Scientist: How does an antibody hold a site made of exposed strands, with mixed nonpolar and polar side chains, and a glycine tail offering little but backbone? The target is the molybdopterin synthase sulfur carrier subunit of Leeuwenhoekiella aequorea.

Its sequence: MTITLKYFGQLAEVFETSEETRDLENINVTDLIKEISSGYDLDHIPYQIAVNQRIIDCNEQVNLNDGDTLALLPPFAGG

The starting Fv, with heavy (HC) and light (LC) chains each numbered sequentially: VH: EVQLQQSGPELVKPGASVKISCKTSGYTFTDHSLYWVKQSLGKSLEWIGGNLLAIDILTYKQFFKGKATLTVDKSSSTAYMELRSLTSEDSAVYYCARNLGKGKNAMDFWGQGTSVTVSS VL: DIVMTQSQKFMSTSVGDRVSVTCKSSQNVMNNVAWYQQKPGQSPKALIYSASNRLSGVPDHFTGSGSGTDFTLTISNVQSADLAEYFCQQTLLYPWTFGGGTKLEIK

Predicted complex (target, then binder):
Amino acid sequence: MTITLKYFGQLAEVFETSEETRDLENINVTDLIKEISSGYDLDHIPYQIAVNQRIIDCNEQVNLNDGDTLALLPPFAGG
Amino acid sequence: EVQLQQSGPELVKPGASVKISCKTSGYTFTDHSLYWVKQSLGKSLEWIGGNLLAIDILTYKQFFKGKATLTVDKSSSTAYMELRSLTSEDSAVYYCARNLGKGKNAMDFWGQGTSVTVSS
Amino acid sequence: DIVMTQSQKFMSTSVGDRVSVTCKSSQNVMNNVAWYQQKPGQSPKALIYSASNRLSGVPDHFTGSGSGTDFTLTISNVQSADLAEYFCQQTLLYPWTFGGGTKLEIK
């Protein structure tokens, strides 16, 4: 499945892009975040996650579907 | 000048729905997030949720999911909040407010408030 | 959700005094705190963003301070027009949350 990742504000600087796509097999949000954050120091950057334009709870088990968009939002992302 | 003009007071029966409007002017609607706040008589301010309009993302306080539905009409620079299945606990003044923006967070302009009274 | 606690529900003071309204967050919010004034019968008015920055048009006798979990709004040289309820709010993470409010009474 193809997932679009969007990085806003400070997170776009960390990942050196504002958007990327990934071809993935069955994955939930928690595991995808662990995968994309490996090799980066995100522990000091507060952020929230949105799936398809809706902010989700950090404890929520959300499975991703083909064509879904996952966004990482620092506190200032929404303007 | 920046203005947020809300629709007028609502007196409704339990179980009904209301749709509150918030028409904005004096700024570019999509440049600022827009939030909704509840204030019951003698109580604190309660943040309901909002639309991060620059990036088209919705956020709700969990308690208000299923109670409130937030929509916008960008062509008229107007935001809406629909409250459904009203009970006496929903009686309050409801505000819309915009975010300061540009990396700064505070609700710098507020609507005048919309009183909703739910009575039998 | 991040809980914001204003331990003083009511405060009484006199014109010319200095008063401090306190607010404590349940977790570190860094400087992500806003303060609001609500006069009787009016909508809230933002005073402070990012813990210590006054919004345009806010008198300089309002001063915000603090970081982390402990925040203070100081009103120096209190005026009769400062009769209001004051709310803190964290702006670090959605859902944003308000303190319970502090009602300032002027003798």

Colleague: All structures and binding effects here are computed estimates, untested by experiment.

Scientist: Take HC T59D with LC Y94F. Both original residues rest on target I55, and Y94 also contacts target Q48, including a backbone hydrogen bond. How is this candidate classified?

Colleague: Strongly affinity-reducing, by prediction, with no reliable pose. A charge beside isoleucine may be costly, though the edits are confounded.

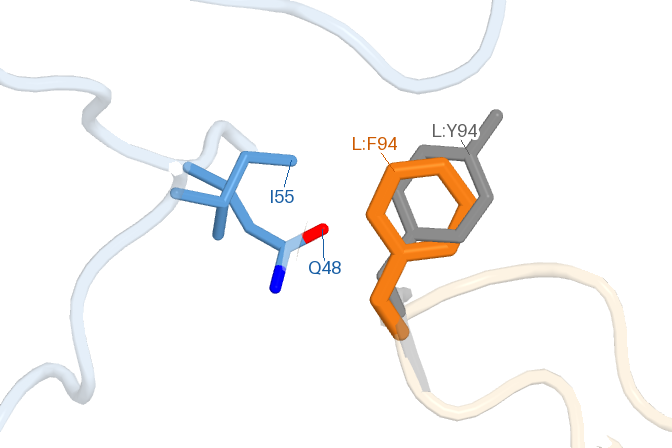
LC Y94F overlaid on the earlier pose near Q48 and I55, with the old side chain gray, the new orange and target residues blue. Throughout, dashed lines are the polar contacts of just the one model drawn; only those that persist from model to model count as bonds in the text.

Scientist: Next, HC L58D with HC N105V. L58 pairs its backbone with target Q53 and I55 and leans on R54; N105 grazes target P75 and G79. Upgrade or downgrade?

Colleague: A large predicted downgrade, without a dependable pose. Aspartate could attract arginine, but it favors strand geometry poorly and might disturb the pairing.

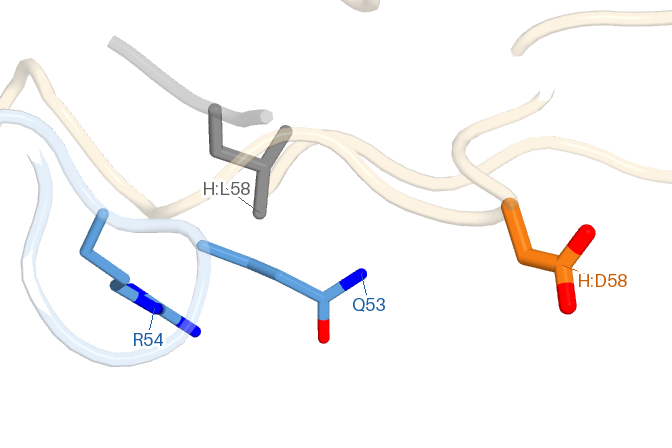
HC L58D overlaid on the earlier pose, with target Q53 and R54.

Scientist: HC L52I changes a residue lying against target G78, and HC L58S again changes the backbone-paired leucine. Is this predicted to be a poorer binder?

Colleague: Yes, poorer in the model, and its placement is uncertain. Serine gives up nonpolar surface and isoleucine branches closer to the backbone; either could matter.

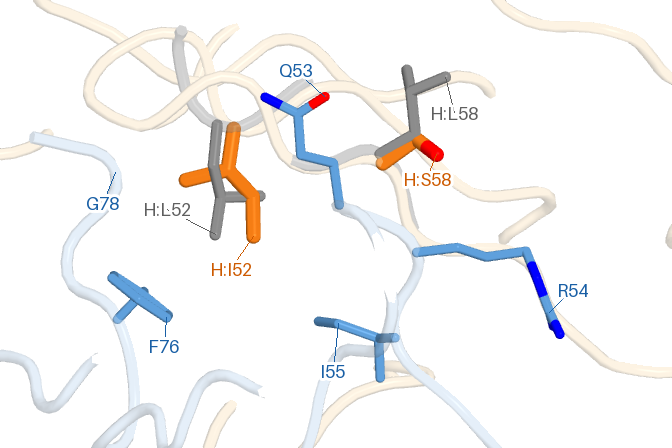
HC L58S and L52I with target Q53, R54, I55, F76 and G78.

Scientist: Consider HC I55Y with HC I57V. HC I55 brushes target F8, Q53, L73, A77 and G78, while I57 nestles against target A50, Q53, I55 and L73. Does this weaken predicted binding?

Colleague: Yes, greatly in the model, and no convincing pose emerges. Valine may underfill that patch, or tyrosine may crowd the tail.

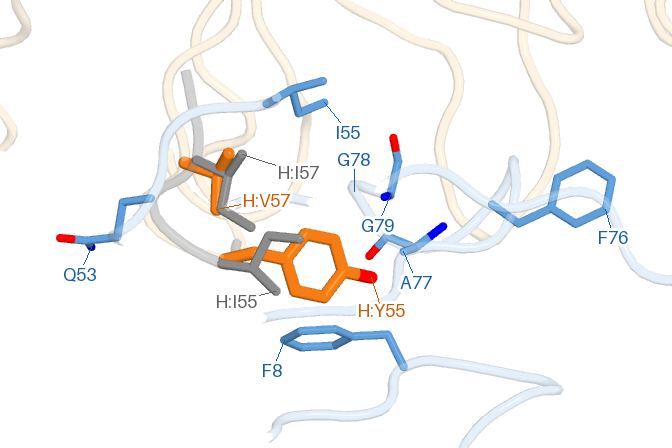
HC I57V and I55Y overlaid on the earlier pose, around target F8, Q53, I55 and the F76–G79 tail.

Scientist: Do HC T59A and LC L92P reduce computed binding? T59 meets target I55, and L92 sits against target P46 and P75.

Colleague: Yes, modeled binding falls, with the pose unresolved. Both edits trim contacting side chains, and proline may also distort the loop.

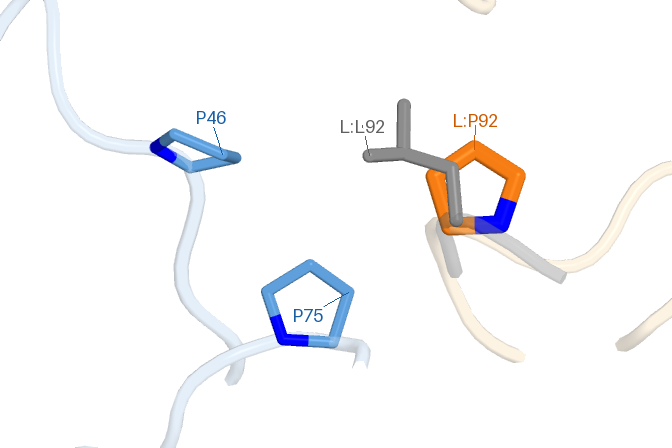
LC L92P with target P46 and P75.

Scientist: Now HC I55V, at the residue skimming target F8 and the tail, with LC Y94G, at the ring against target Q48 and I55. Is weaker binding predicted?

Colleague: Yes, much weaker binding is predicted, with no trustworthy pose. Glycine removes the ring and loosens the backbone, plausibly the larger disturbance.

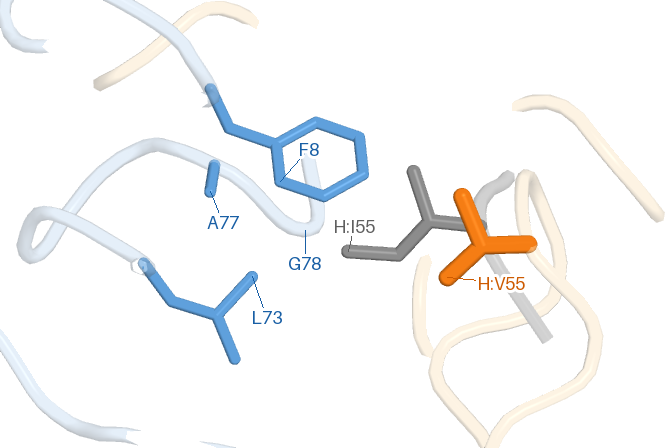
HC I55V overlaid on the earlier pose, with target F8, L73, A77 and G78.

Scientist: How would you classify HC S33N with HC I57L? S33 hydrogen-bonds to the target G78 backbone, and I57 covers the patch around target A50 and L73.

Colleague: Affinity-reducing, computationally, and the arrangement is unclear. Asparagine may be too long for that bond, or leucine may fit the patch less snugly.

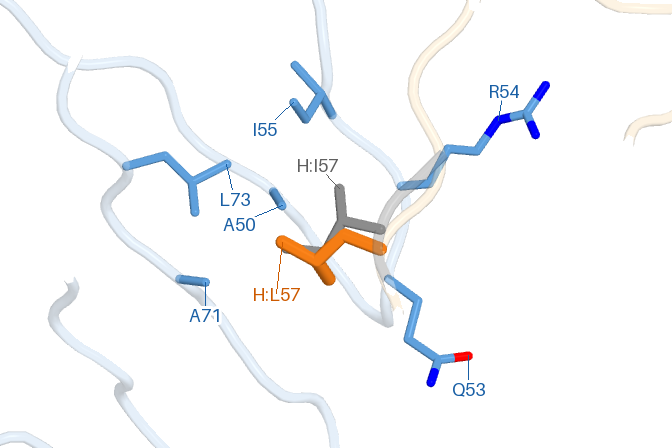
HC I57L with target A50, Q53, R54, I55, A71 and L73.

Scientist: HC L52I returns, at the target G78 contact, with LC Y94N, at the target Q48 and I55 contact. Upgrade or downgrade?

Colleague: A steep predicted downgrade, lacking a credible pose. A small amide probably cannot replace the ring's packing, though L52I may contribute.

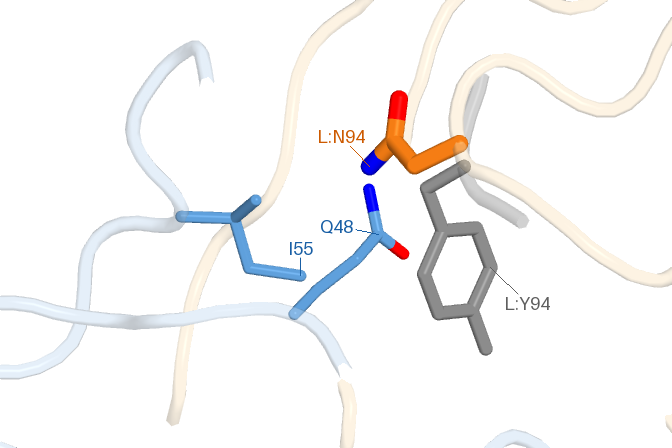
LC Y94N overlaid on the earlier pose, with target Q48 and I55.

Scientist: Try HC G101D with LC Y94F. G101 only grazes target G79, while Y94 holds target Q48 and I55. Is this expected to be a poorer binder?

Colleague: No, a better one by prediction, and it becomes the running best. F94 keeps the packing and backbone bond, so the hydroxyl seems dispensable. D101 still only grazes G79, and HC L52 loses its G78 contact, so contacts don't explain the gain. Tolerance of F94 here points to T59D as the first candidate's likelier problem.

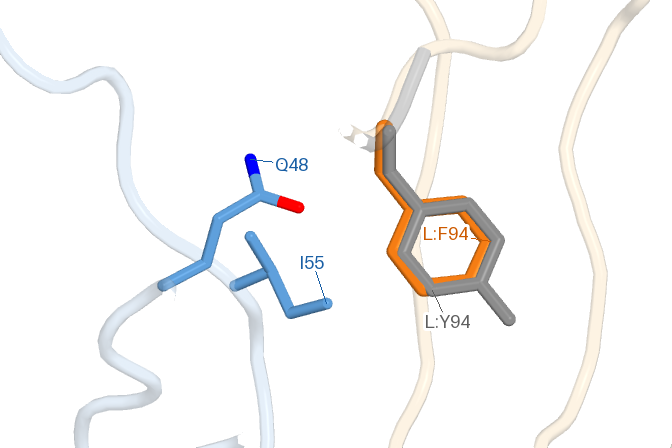
LC Y94F with target Q48 and I55.

Scientist: On that design, do HC D31Y and HC N105Y weaken modeled binding? D31 brushes target G79, and N105 now hydrogen-bonds to the target P75 backbone.

Colleague: Yes, predicted binding weakens. Y105 bonds to the backbones of target P75 and F76 and presses on F76 and G79, and HC L52 regains G78. But Y31 makes no lasting contact, and LC L92 loses target P46. The added bulk may shift the binder, so new contacts need not help.

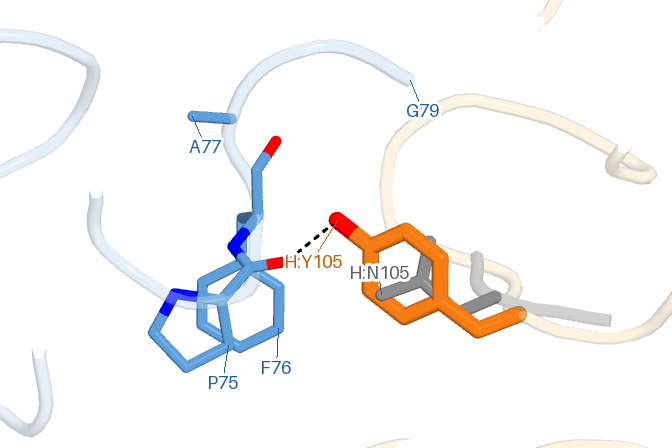
HC N105Y with target P75, F76, A77 and G79.

Scientist: HC L58K alters the residue paired with target Q53 and I55, and HC K102W one resting on target G79. Do they reduce predicted binding?

Colleague: Yes, sharply in the model, leaving no reliable pose. Lysine may repel target R54, or tryptophan may crowd the tail. Since candidates with aspartate and serine at 58 also lose, leucine's nonpolar character may matter more than charge.

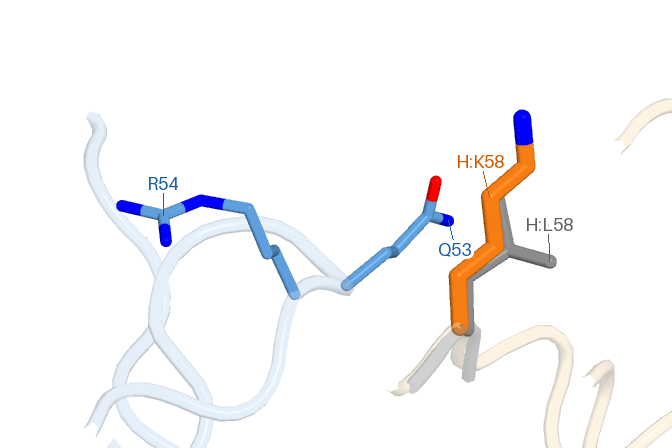
HC L58K with target Q53 and R54.

Scientist: With HC I57T, at the target A50 and L73 patch, and HC D101T, at the faint target G79 contact, is weaker binding expected?

Colleague: Yes, far weaker binding is expected, and the pose is undetermined. Threonine puts a hydroxyl against a largely nonpolar surface, though losing the aspartate could also hurt.

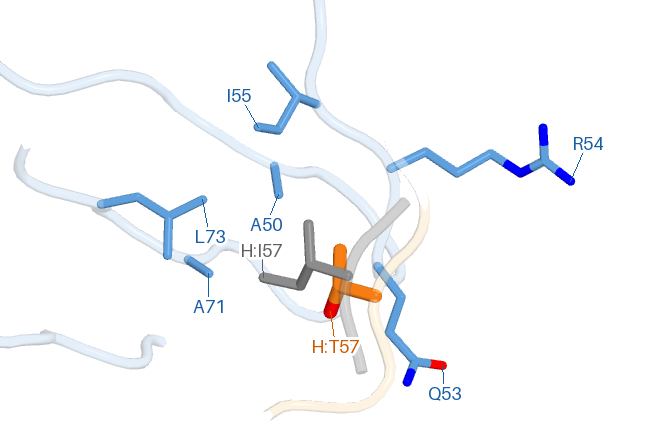
HC I57T overlaid on the earlier pose, with target A50, Q53, R54, I55, A71 and L73.

Scientist: Classify HC D31E with LC F94Y. D31 skims target G79, and F94 contacts target Q48 and I55.

Colleague: About neutral, by prediction, so neither edit is kept. E31 still skims G79. Y94 keeps the backbone bond and I55 contact but no longer packs against Q48, while HC L52 regains G78. Either ring seems acceptable, which suggests, without isolating it, that G101D supplied the earlier gain.

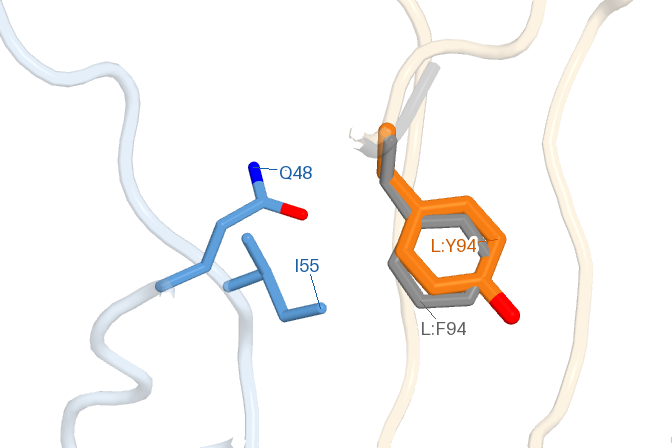
LC F94Y with target Q48 and I55.

Scientist: What about HC G103T with HC A106G? G103 lightly brushes target F76, and A106 has no persistent target contact. Upgrade or downgrade?

Colleague: A predicted upgrade, and both carry forward. T103 still only brushes F76 and G106 stays clear of the target, but HC L52 settles against G78 again. Relocating a glycine may reshape the loop; direct contacts leave the gain unexplained.

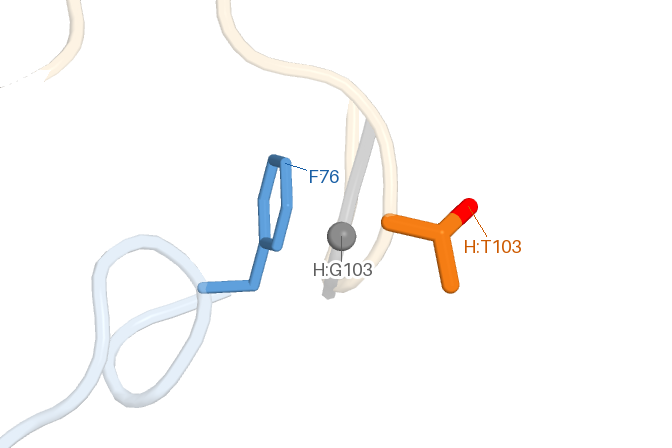
HC G103T with target F76.

Scientist: HC T103D and LC N32L both change residues at the fringe of target F76. Is this predicted to be a poorer binder than the running best?

Colleague: No, it is predicted to bind better, and both edits stay. L32 now packs against F76, while D103 only grazes F76 and G79. Leucine plausibly suits the aromatic ring better than an amide does, and aspartate might complement the charges of its own loop, but their contributions cannot be separated.

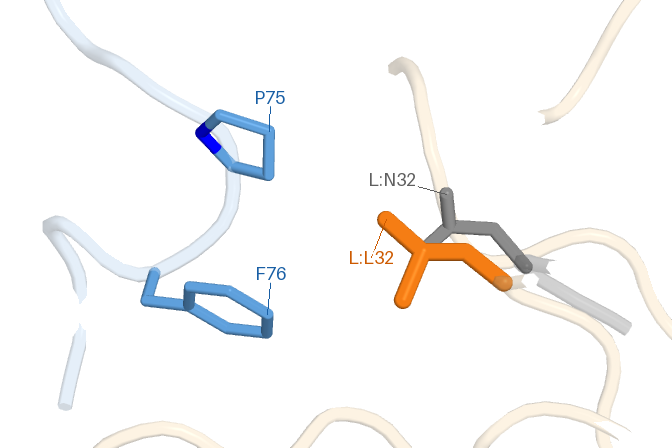
LC N32L with target P75 and F76.

Scientist: Which design is best overall?

Colleague: That last candidate, carrying HC G101D, G103D and A106G with LC N32L and Y94F. It is predicted to bind far better than the start, with moderate confidence in the interface.

Its sequence: VH: EVQLQQSGPELVKPGASVKISCKTSGYTFTDHSLYWVKQSLGKSLEWIGGNLLAIDILTYKQFFKGKATLTVDKSSSTAYMELRSLTSEDSAVYYCARNLDKDKNGMDFWGQGTSVTVSS VL: DIVMTQSQKFMSTSVGDRVSVTCKSSQNVMNLVAWYQQKPGQSPKALIYSASNRLSGVPDHFTGSGSGTDFTLTISNVQSADLAEYFCQQTLLFPWTFGGGTKLEIK

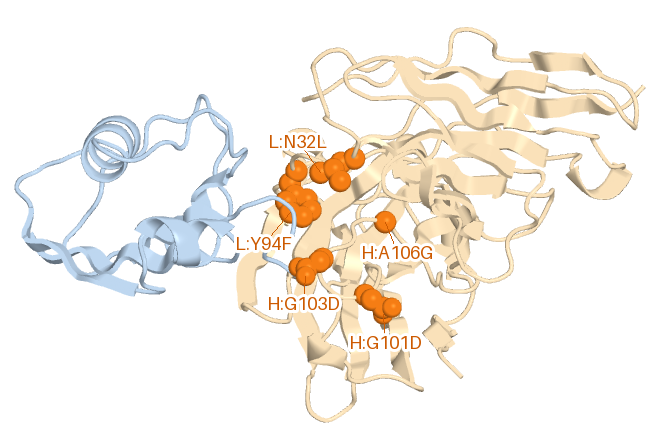
The final complex, with the target pale blue, the binder pale orange and side chains differing from the start as orange spheres.

Scientist: So what does this target want from a binder?

Colleague: The predictions favor a CDR-H2 that pairs with the target's backbone and supplies aliphatic side chains: HC L58 along target Q53 and I55, HC I57 on the A50 and L73 patch, and HC I55 against target F8 and G78. HC D56 adds a backbone bond to Q53, and the uncharged HC T59 meets target I55.

At the tail, they favor small hydrogen-bonding residues, HC S33 and N99, for the backbone of target G78 and G79, with HC L52 alongside. Target F76 is flanked by HC N105 and the nonpolar LC L32. LC L92 and L93 cover target P46 and Q48, and LC 94 appears to need an aromatic ring against target I55.

The predictions disfavor candidates with charge at HC 58 or 59, replacements for HC I57, small residues at LC 94, or added aromatic bulk by the tail, although each lesson rests on paired edits. HC K65 also lies close to target R54, a possible repulsion that remains unexplored.